The binder covered a surface made mostly of β-strands, with exposed hydrophobic side chains bordered by charged residues and loops. The target was a membrane protein from Micromonosporaceae, and the binder was a nanobody (VHH). Nothing was measured experimentally: all structures and binding outcomes were computational predictions.

Target sequence: MKRSLASIALMGATVMLMSACQKTATGPLETRYELTGDAQATVTPSITSVDDSGEPRTVTEEKANVPWSQLLVINQGETVLEATPSKGALACRIVVEKKEVAKVTGASGQKVTCKAGVGE

Starting nanobody: QVQLQESGGGLEQPGGSLRLSCATSGVDVSTSTVGWYRQAPGKQRELVATFITPSRIFYADFVEGRFTISRDNAKNTVYLQMNGLRPEDTAVYYCHAIARDTPNGKYFQYWGQGTQVTVSS

A model of the two together, with the target as the first chain:
Amino acid sequence: MKRSLASIALMGATVMLMSACQKTATGPLETRYELTGDAQATVTPSITSVDDSGEPRTVTEEKANVPWSQLLVINQGETVLEATPSKGALACRIVVEKKEVAKVTGASGQKVTCKAGVGE
Amino acid sequence: QVQLQESGGGLEQPGGSLRLSCATSGVDVSTSTVGWYRQAPGKQRELVATFITPSRIFYADFVEGRFTISRDNAKNTVYLQMNGLRPEDTAVYYCHAIARDTPNGKYFQYWGQGTQVTVSS
């Protein structure tokens, strides 16, 4: 047990107790980002999420094939998935802890944007 | 350029141990999001453990305290110590990093080529 969370403390003693008023301790959440569309299309997906300092951070994958998915662990706050397909229509989807929280289908050739609040 | 090179995979018995290493270049492991994912045949890739920040670590629930992520900043290397191995831990394990493409302030994600871990049933 003591090693499972290393120093942190997940239990962190810290706590203040403890853990009591933990409304801000939404721990990091597993978030899956998905893009579907023309099987011959490529995309450059961008994911924006809130970093530990509370600032937005945008992570981009260079050229990727469709269908595409990515699983990240992100903090509480807004997250955004954007991408433009090389051809055809693209759909984006955001799933937080196995619950779909955003889905958008774009027109052919158009950028899609999925936005969701995570942990609120 | 960024390179992630995994090593340390292999064949093990249930209950056994392996230590995976991810040697990095072009990424500063002391400040980057760096960690481990795995993908078993026929399954989606899933997160195992990652440094979210220099001081925060995330472990997936299935780890159940059996794996420990660590790093050696001087060697720019991240490790995954895997104990209590089970047949369902059989997968290709990938190192993953999110690092800043400096002047622009933009971040990119990077993957290693993977290392196979096989636990006999």
């Amino acid at each position: 047990m003591k090693r499972s969370l290393a120093s942190i403390a997940l239990m962190g003693a810290t706590v203040m107790l403890m853990s009591a008023c933990q409304k801000t301790a939404t721990g990091p959440l597993e978030t899956r980002y998905e893009l579907t569309g023309d099987a011959q299309a490529t995309v450059t997906p961008s994911i924006t999420s809130v970093d530990d300092s509370g600032e937005p951070r945008t992570v981009t994958e260079e050229k990727a094939n469709v269908p595409w998915s990515q699983l990240l662990v992100i903090n509480q706050g807004e997250t955004v998935l954007e991408a433009t397909p090389s051809k055809g229509a693209l759909a984006c989807r955001i799933v937080v802890e196995k619950k779909e929280v955003a889905k958008v289908t774009g027109a052919s050739g158009q950028k899609v944007t999925c936005k969701a609040g995570v942990g609120e | 350029q960024v390179q992630l090179q995994e090593s340390g995979g292999g064949l093990e018995q249930p209950g056994g141990s392996l230590r995976l290493s991810c040697a990095t270049s072009g990424v500063d492991v002391s400040t980057s999001t760096v960690g481990w994912y795995r993908q078993a045949p026929g399954k989606q890739r899933e997160l195992v453990a990652t440094f979210i920040t220099p001081s925060r670590i995330f472990y997936a629930d299935f780890v159940e305290g059996r794996f420990t992520i660590s790093r050696d900043n001087a060697k720019n290397t991240v490790y995954l110590q895997m104990n209590g191995l089970r047949p369902e831990d059989t997968a290709v394990y990938y190192c993953h990093a999110i690092a800043r493409d400096t002047p622009n302030g933009k971040y990119f994600q990077y993957w290693g080529q993977g290392t196979q871990v096989t636990v006999s049933s």

Numbering is sequential along each chain and follows no antibody scheme. At the start, the nanobody's framework residues Tyr37 and Leu47 lay against target Leu71, its CDR2 loop met target Pro28, Glu30, Asp52 and Val73, and CDR3 ran alongside the target strand containing Val59. Each variant was compared with the reference, the best design up to that point.

## Variant 1: Thr53→Ser

Binder Thr53, in CDR2, rested against target Asp52. Introduced into the starting design, Thr53→Ser produced a predicted gain in binding and was carried forward. Serine kept the contact and added a hydrogen bond to Asp52, perhaps because its hydroxyl could turn more freely without the neighbouring methyl group. Binder Ile52 also reached Asp52 and binder Ile98 met target Arg57, while binder Arg56 lost a hydrogen bond to target Asn75.

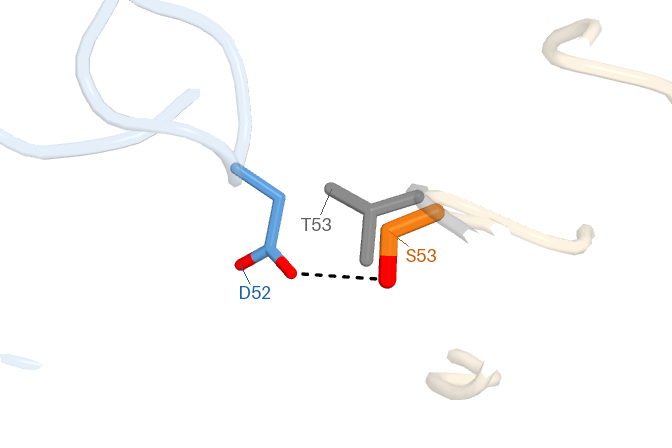
Thr53→Ser beside target Asp52, with the old side chain in gray, the new one in orange and the target in blue. The close-ups each come from a single predicted structure, whose polar contacts are dashed; the text counts only contacts that most of the models share.

## Variant 2: Ser53→His

Histidine replaced the new serine, which was hydrogen-bonded to target Asp52. In simulations of the complex, this variant was predicted to bind less favorably than the reference and was dropped. His53 bonded to Asp52 through its backbone instead. Binder Arg56 lost its salt bridge to Asp52, and binder Thr33 its hydrogen bond to target Arg57, suggesting that the ring disturbed the surrounding polar network.

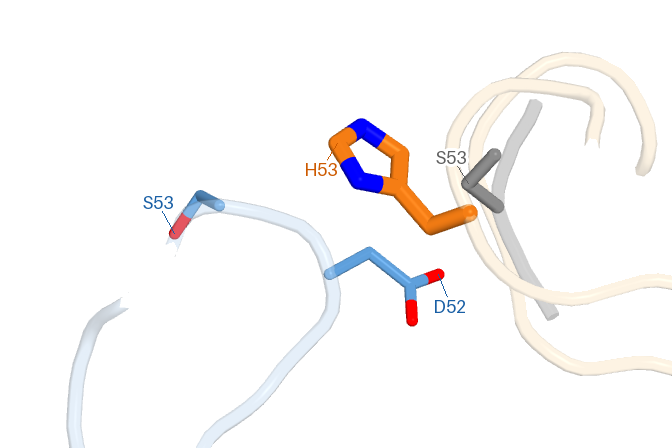
Binder Ser53→His with target Asp52 and the target's own Ser53.

## Variant 3: Thr33→Arg/Phe58→Ile

The binder was altered at Thr33, a CDR1 residue hydrogen-bonded to target Arg57, and at Phe58, which covered target Pro28, Glu30 and Val73. Its predicted grip was thereby greatly loosened, and the reference stood. The complex could not be placed reliably, leaving the new contacts unknown. Repulsion between arginines and removal of the aromatic ring were both plausible causes, but could not be separated.

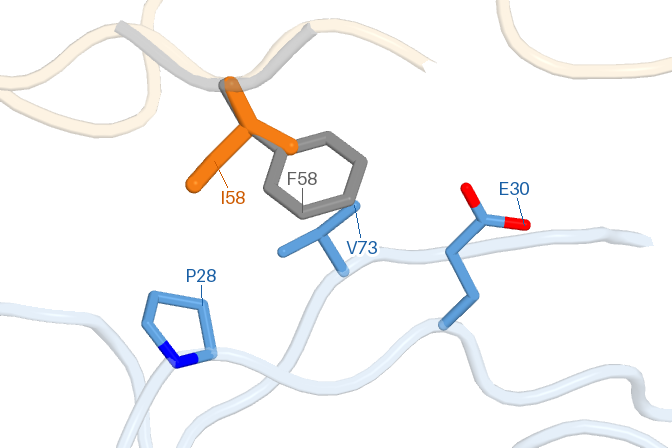
Phe58→Ile, with the variant laid onto the earlier design's pose, near target Pro28, Glu30 and Val73.

## Variant 4: Ile52→Arg/Tyr107→Pro

Binder Ile52 touched target Pro28, Asp52 and Val73. Binder Tyr107, in CDR3, lay over target Arg57 and Val59 and paired its backbone with those of Thr58 and Thr60. With Ile52→Arg/Tyr107→Pro, predicted binding ended up far worse, and neither substitution was kept. No trustworthy arrangement of the chains emerged. Proline lacks an amide hydrogen and may have broken the strand pairing, though arginine might also have crowded position 52.

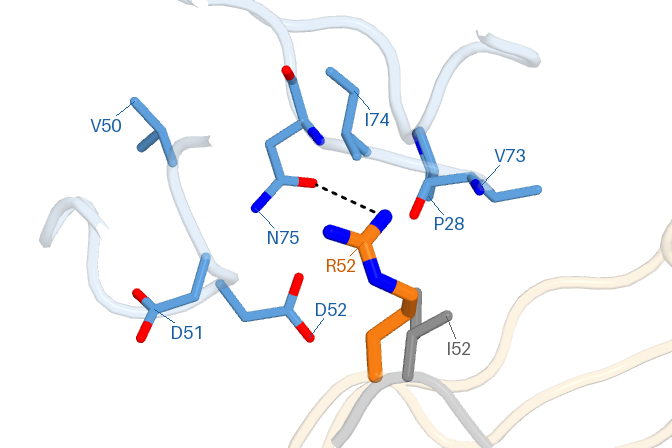
Binder Ile52→Arg among target residues including Pro28, Asp52 and Val73.

## Variant 5: Ile52→Val/Gln109→Arg

This pair shortened binder Ile52, beside target Pro28, Asp52 and Val73, and replaced binder Gln109, which touched target Val59 and hydrogen-bonded to Glu61 and Gln70. Introduced into the reference, it produced a large loss in computed binding and was discarded. Arg109 formed a salt bridge with Glu61 but no longer hydrogen-bonded to Gln70. Val52 reached only Val73, and binder Tyr37 lost its packing against target Leu71. The lost contacts may have outweighed the new charge pair, though neither substitution was tested alone.

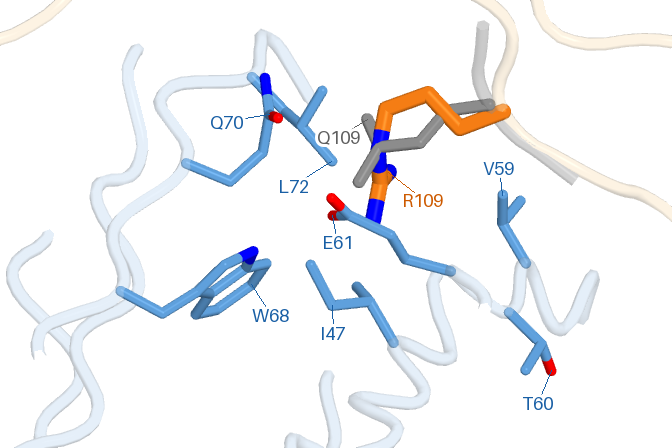
Gln109→Arg among target residues including Val59, Glu61 and Gln70.

## Variant 6: Thr33→Phe

Phenylalanine replaced binder Thr33, a hydrogen-bonding partner of target Arg57. In simulations, the variant was predicted to bind about as favorably as the reference, which stayed in place. The ring leaned against Arg57, so contact between an aromatic face and a cation may have compensated for the missing hydrogen bond.

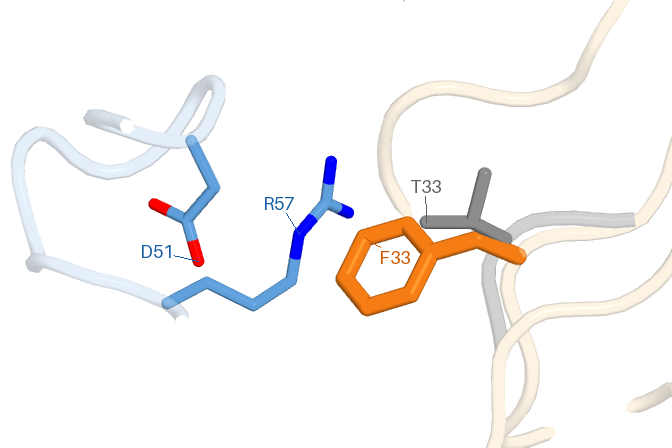
Thr33→Phe near target Asp51 and Arg57.

## Variant 7: Phe58→Tyr

The binder was altered by Phe58→Tyr, adding a hydroxyl to the CDR2 ring over target Pro28, Glu30 and Val73. Its modelled grip tightened, and this became the reference. Tyrosine retained those contacts and hydrogen-bonded to Glu30, the likely source of the gain: a ring already seated beside a carboxylate now offered it a donor. Elsewhere, the backbone of binder Arg45 bonded to target Arg32, and binder Ile52 lost contact with Val73.

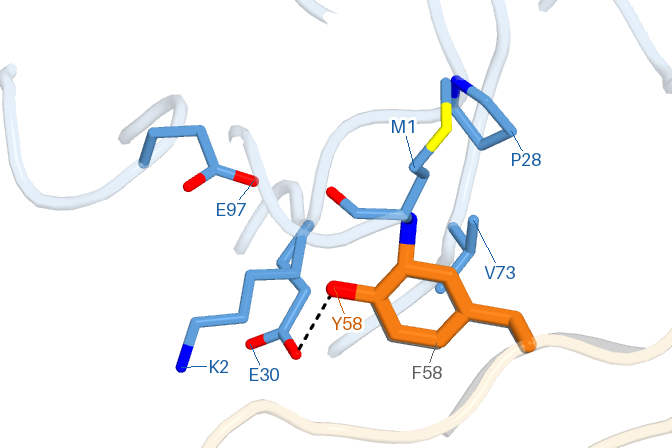
Phe58→Tyr among target residues including Pro28, Glu30 and Val73.

## Variant 8: Phe108→Tyr

Binder Phe108, in CDR3, sat against target Thr60 and Glu62. As for Phe108→Tyr, the nanobody was predicted to bind about as well as before, and phenylalanine was retained. Tyrosine touched Glu62 but left Thr60, while binder Ile52 regained target Val73. Unlike the hydroxyl at position 58, this one found no hydrogen-bonding partner, which may explain why it added nothing.

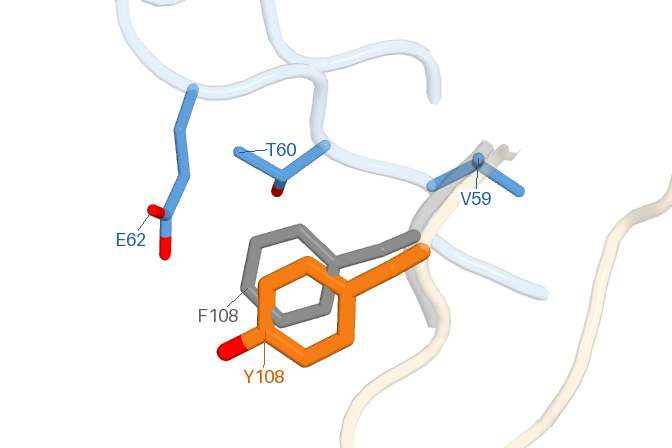
Phe108→Tyr beside target Val59, Thr60 and Glu62.

## Variant 9: Ile52→Leu/Gln109→Ala

Binder Ile52 now touched target Pro28 and Asp52, while binder Gln109 contacted target Val59 and hydrogen-bonded to Gln70. Introduced together, Ile52→Leu/Gln109→Ala produced a gain in predicted binding, and both were carried forward.

Leu52 met Asp52 and Val73. Ala109 gave up the glutamine's contacts but formed a backbone-to-backbone hydrogen bond with target Thr60. Binder His96 took over the bond to Gln70, and binder Arg56 reached Pro28. A small side chain may have let CDR3 pair more closely with the target strand, but the gain could not be assigned to either substitution alone.

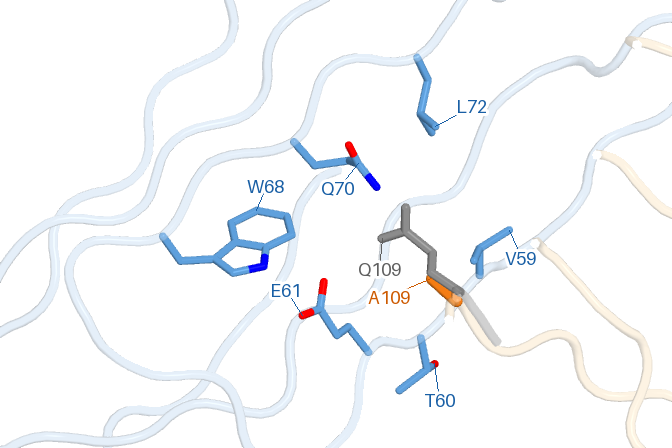
Gln109→Ala among target residues including Val59, Thr60 and Gln70.

## Variant 10: Arg56→Gln

Glutamine replaced binder Arg56, which touched target Pro28 and formed a salt bridge with Asp52. In the modelled complex, the variant was predicted to bind less favorably than the reference and was set aside. Gln56 only grazed target Leu5 and Asp52, and binder Ser53 lost its packing against Asp52. A shorter, neutral side chain apparently could not supply the reach and charge suited to this acidic loop.

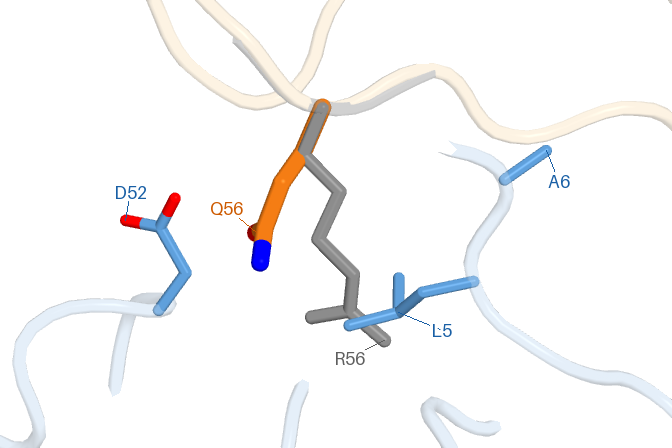
Arg56→Gln, with the old binder laid onto the new pose, near target Leu5, Ala6 and Asp52.

## Variant 11: Phe108→Leu

The binder was altered by Phe108→Leu, removing the ring that lay against target Thr60 and Glu62. Its computed grip stayed much as it was, and the reference was unchanged. Leucine touched the same residues, suggesting that this contact did not require an aromatic side chain.

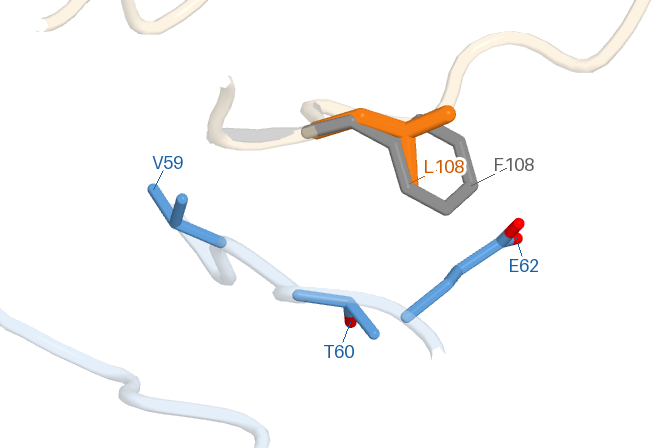
Phe108→Leu beside target Val59, Thr60 and Glu62.

## Variant 12: Ser53→Tyr

Binder Ser53 still touched and hydrogen-bonded to target Asp52. With Ser53→Tyr, the nanobody ended up binding worse in the prediction, so serine stayed. Tyrosine left Asp52 and rested against the target's own Ser53. A new hydrogen bond between binder Tyr37 and target Gln70 evidently did not compensate. As with histidine, a bulky ring seemed unable to put a donor where serine had.

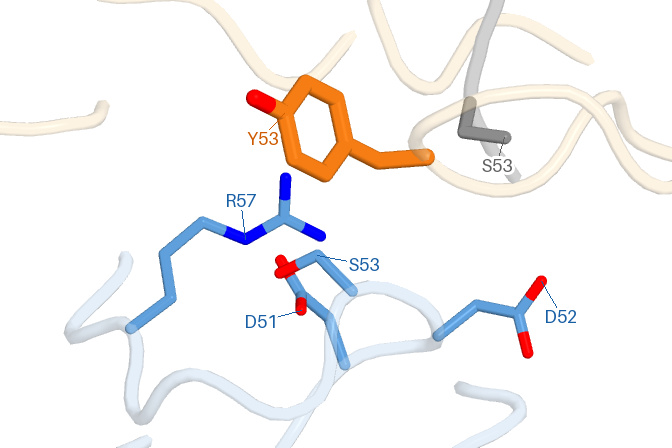
Binder Ser53→Tyr near target Asp51, Asp52, Ser53 and Arg57.

## Variant 13: Leu52→Phe

Binder Leu52 sat against target Asp52 and Val73. Introduced into the reference, Leu52→Phe produced a loss in modelled binding and was not kept. The ring reached target Pro28 and Val73 but left Asp52. Binder Arg56 gained a hydrogen bond to target Asn75 while losing Pro28, binder Ser53 fitted less closely against Asp52, and binder Thr33 lost its bond to target Arg57. The larger side chain probably displaced its neighbours.

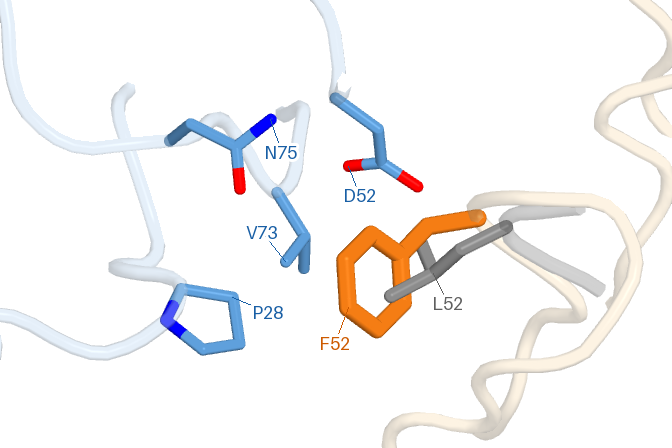
Binder Leu52→Phe among target Pro28, Asp52, Val73 and Asn75.

## Variant 14: Leu52→Asn

Asparagine replaced the same leucine next to target Asp52 and Val73. In simulations, this variant's computed binding was about as favorable as the reference's, and leucine remained. Asn52 stayed against Asp52 and hydrogen-bonded both to it and to the backbone of Val73. Being close to leucine in size, it appeared to trade hydrophobic contact for polar bonds of similar value.

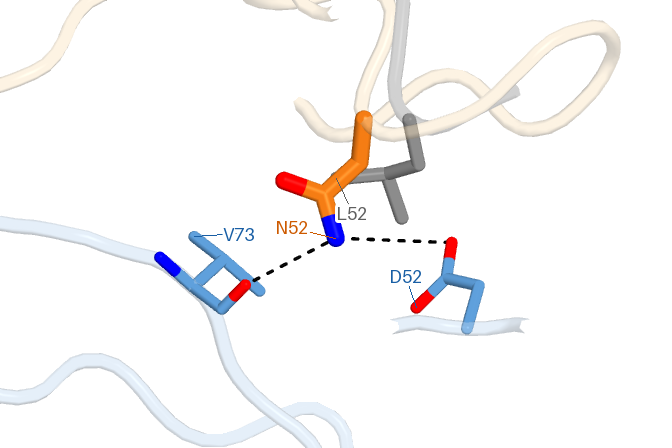
Binder Leu52→Asn with target Asp52 and Val73.

## Variant 15: Ser53→Asp/Tyr107→Arg

The binder was altered at Ser53, the partner of target Asp52, and at Tyr107, which covered target Arg57 and Val59. Its predicted grip loosened sharply, and the pair was rejected. Asp53 abandoned Asp52 for a salt bridge with Arg57. Arg107 preserved the tyrosine's contacts but brought its positive charge close to that same arginine. Binder Gln44, Leu52 and Arg56 also lost packing against target Arg32, Asp52 and Pro28, respectively. Each substitution put a charge beside a like one, so repulsion at either site could have contributed.

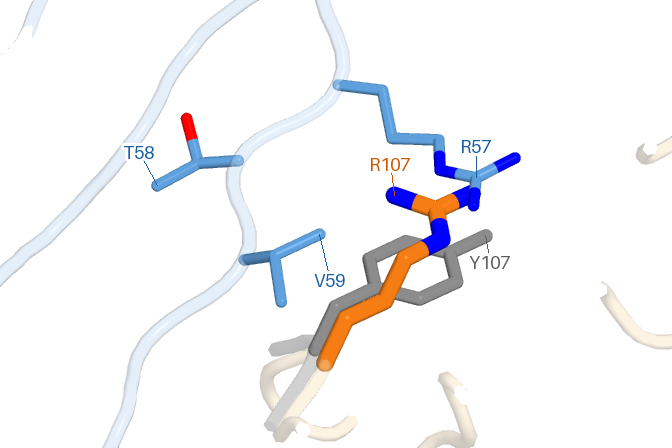
Tyr107→Arg beside target Arg57, Thr58 and Val59.

## Variant 16: Tyr107→Phe

Binder Tyr107 lay across target Arg57 and Val59, its backbone bonded to that of Thr60. As for Tyr107→Phe, expected binding ended up about the same, and the reference was kept. Phenylalanine preserved all these interactions, although binder Arg56 slipped off target Pro28. The hydroxyl therefore seemed dispensable.

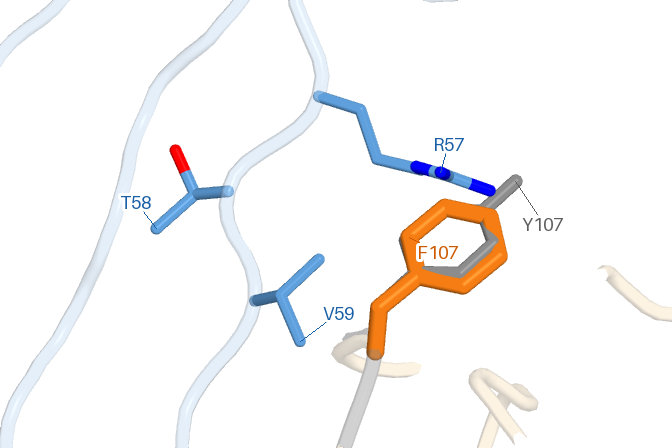
Tyr107→Phe beside target Arg57, Thr58 and Val59.

## The final design

The best design was variant 9, carrying Ile52→Leu/Thr53→Ser/Phe58→Tyr/Gln109→Ala. It was predicted to bind far better than the starting nanobody, and its interface was modelled with confidence.

Final nanobody: QVQLQESGGGLEQPGGSLRLSCATSGVDVSTSTVGWYRQAPGKQRELVATFLSPSRIYYADFVEGRFTISRDNAKNTVYLQMNGLRPEDTAVYYCHAIARDTPNGKYFAYWGQGTQVTVSS

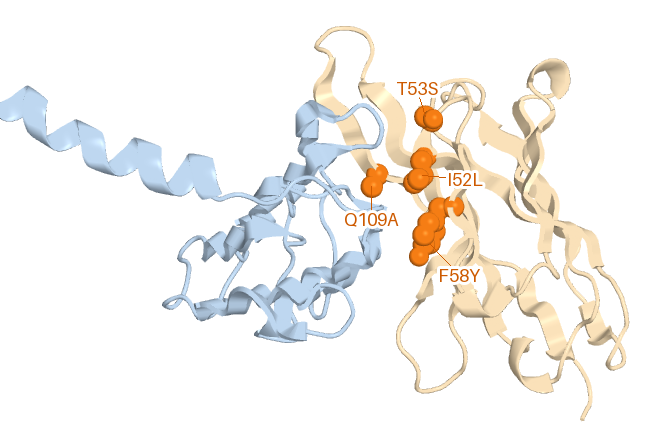
The whole final complex, with the target in pale blue, the binder in pale orange and side chains that differ from the start as orange spheres.

## What the predictions favored

Around target Asp52, the predictions favored a small hydrogen-bond donor at binder position 53 and a long, positive side chain at 56, namely serine and arginine. Binder position 52 accepted a medium-sized residue, either leucine or asparagine. At 58, tyrosine both covered target Pro28 and Val73 and bonded to Glu30.

In CDR3, the best model paired its backbone with target Thr60 and laid a ring from position 107 over target Arg57 and Val59; tyrosine and phenylalanine served alike. Position 108 tolerated phenylalanine, tyrosine or leucine, while alanine at 109 was supported only in combination with Leu52. Framework Tyr37 and Leu47 covered the target's Leu71 and Val73 patch, and binder Gln44 bonded to target Arg32 and Glu34, but these positions were never varied.

The predictions disfavored rings at binder positions 52 and 53 and a neutral glutamine at 56. Paired substitutions argued, less certainly, against proline in the CDR3 strand, arginine at 109, an acid facing target Asp52 and a positive charge beside target Arg57.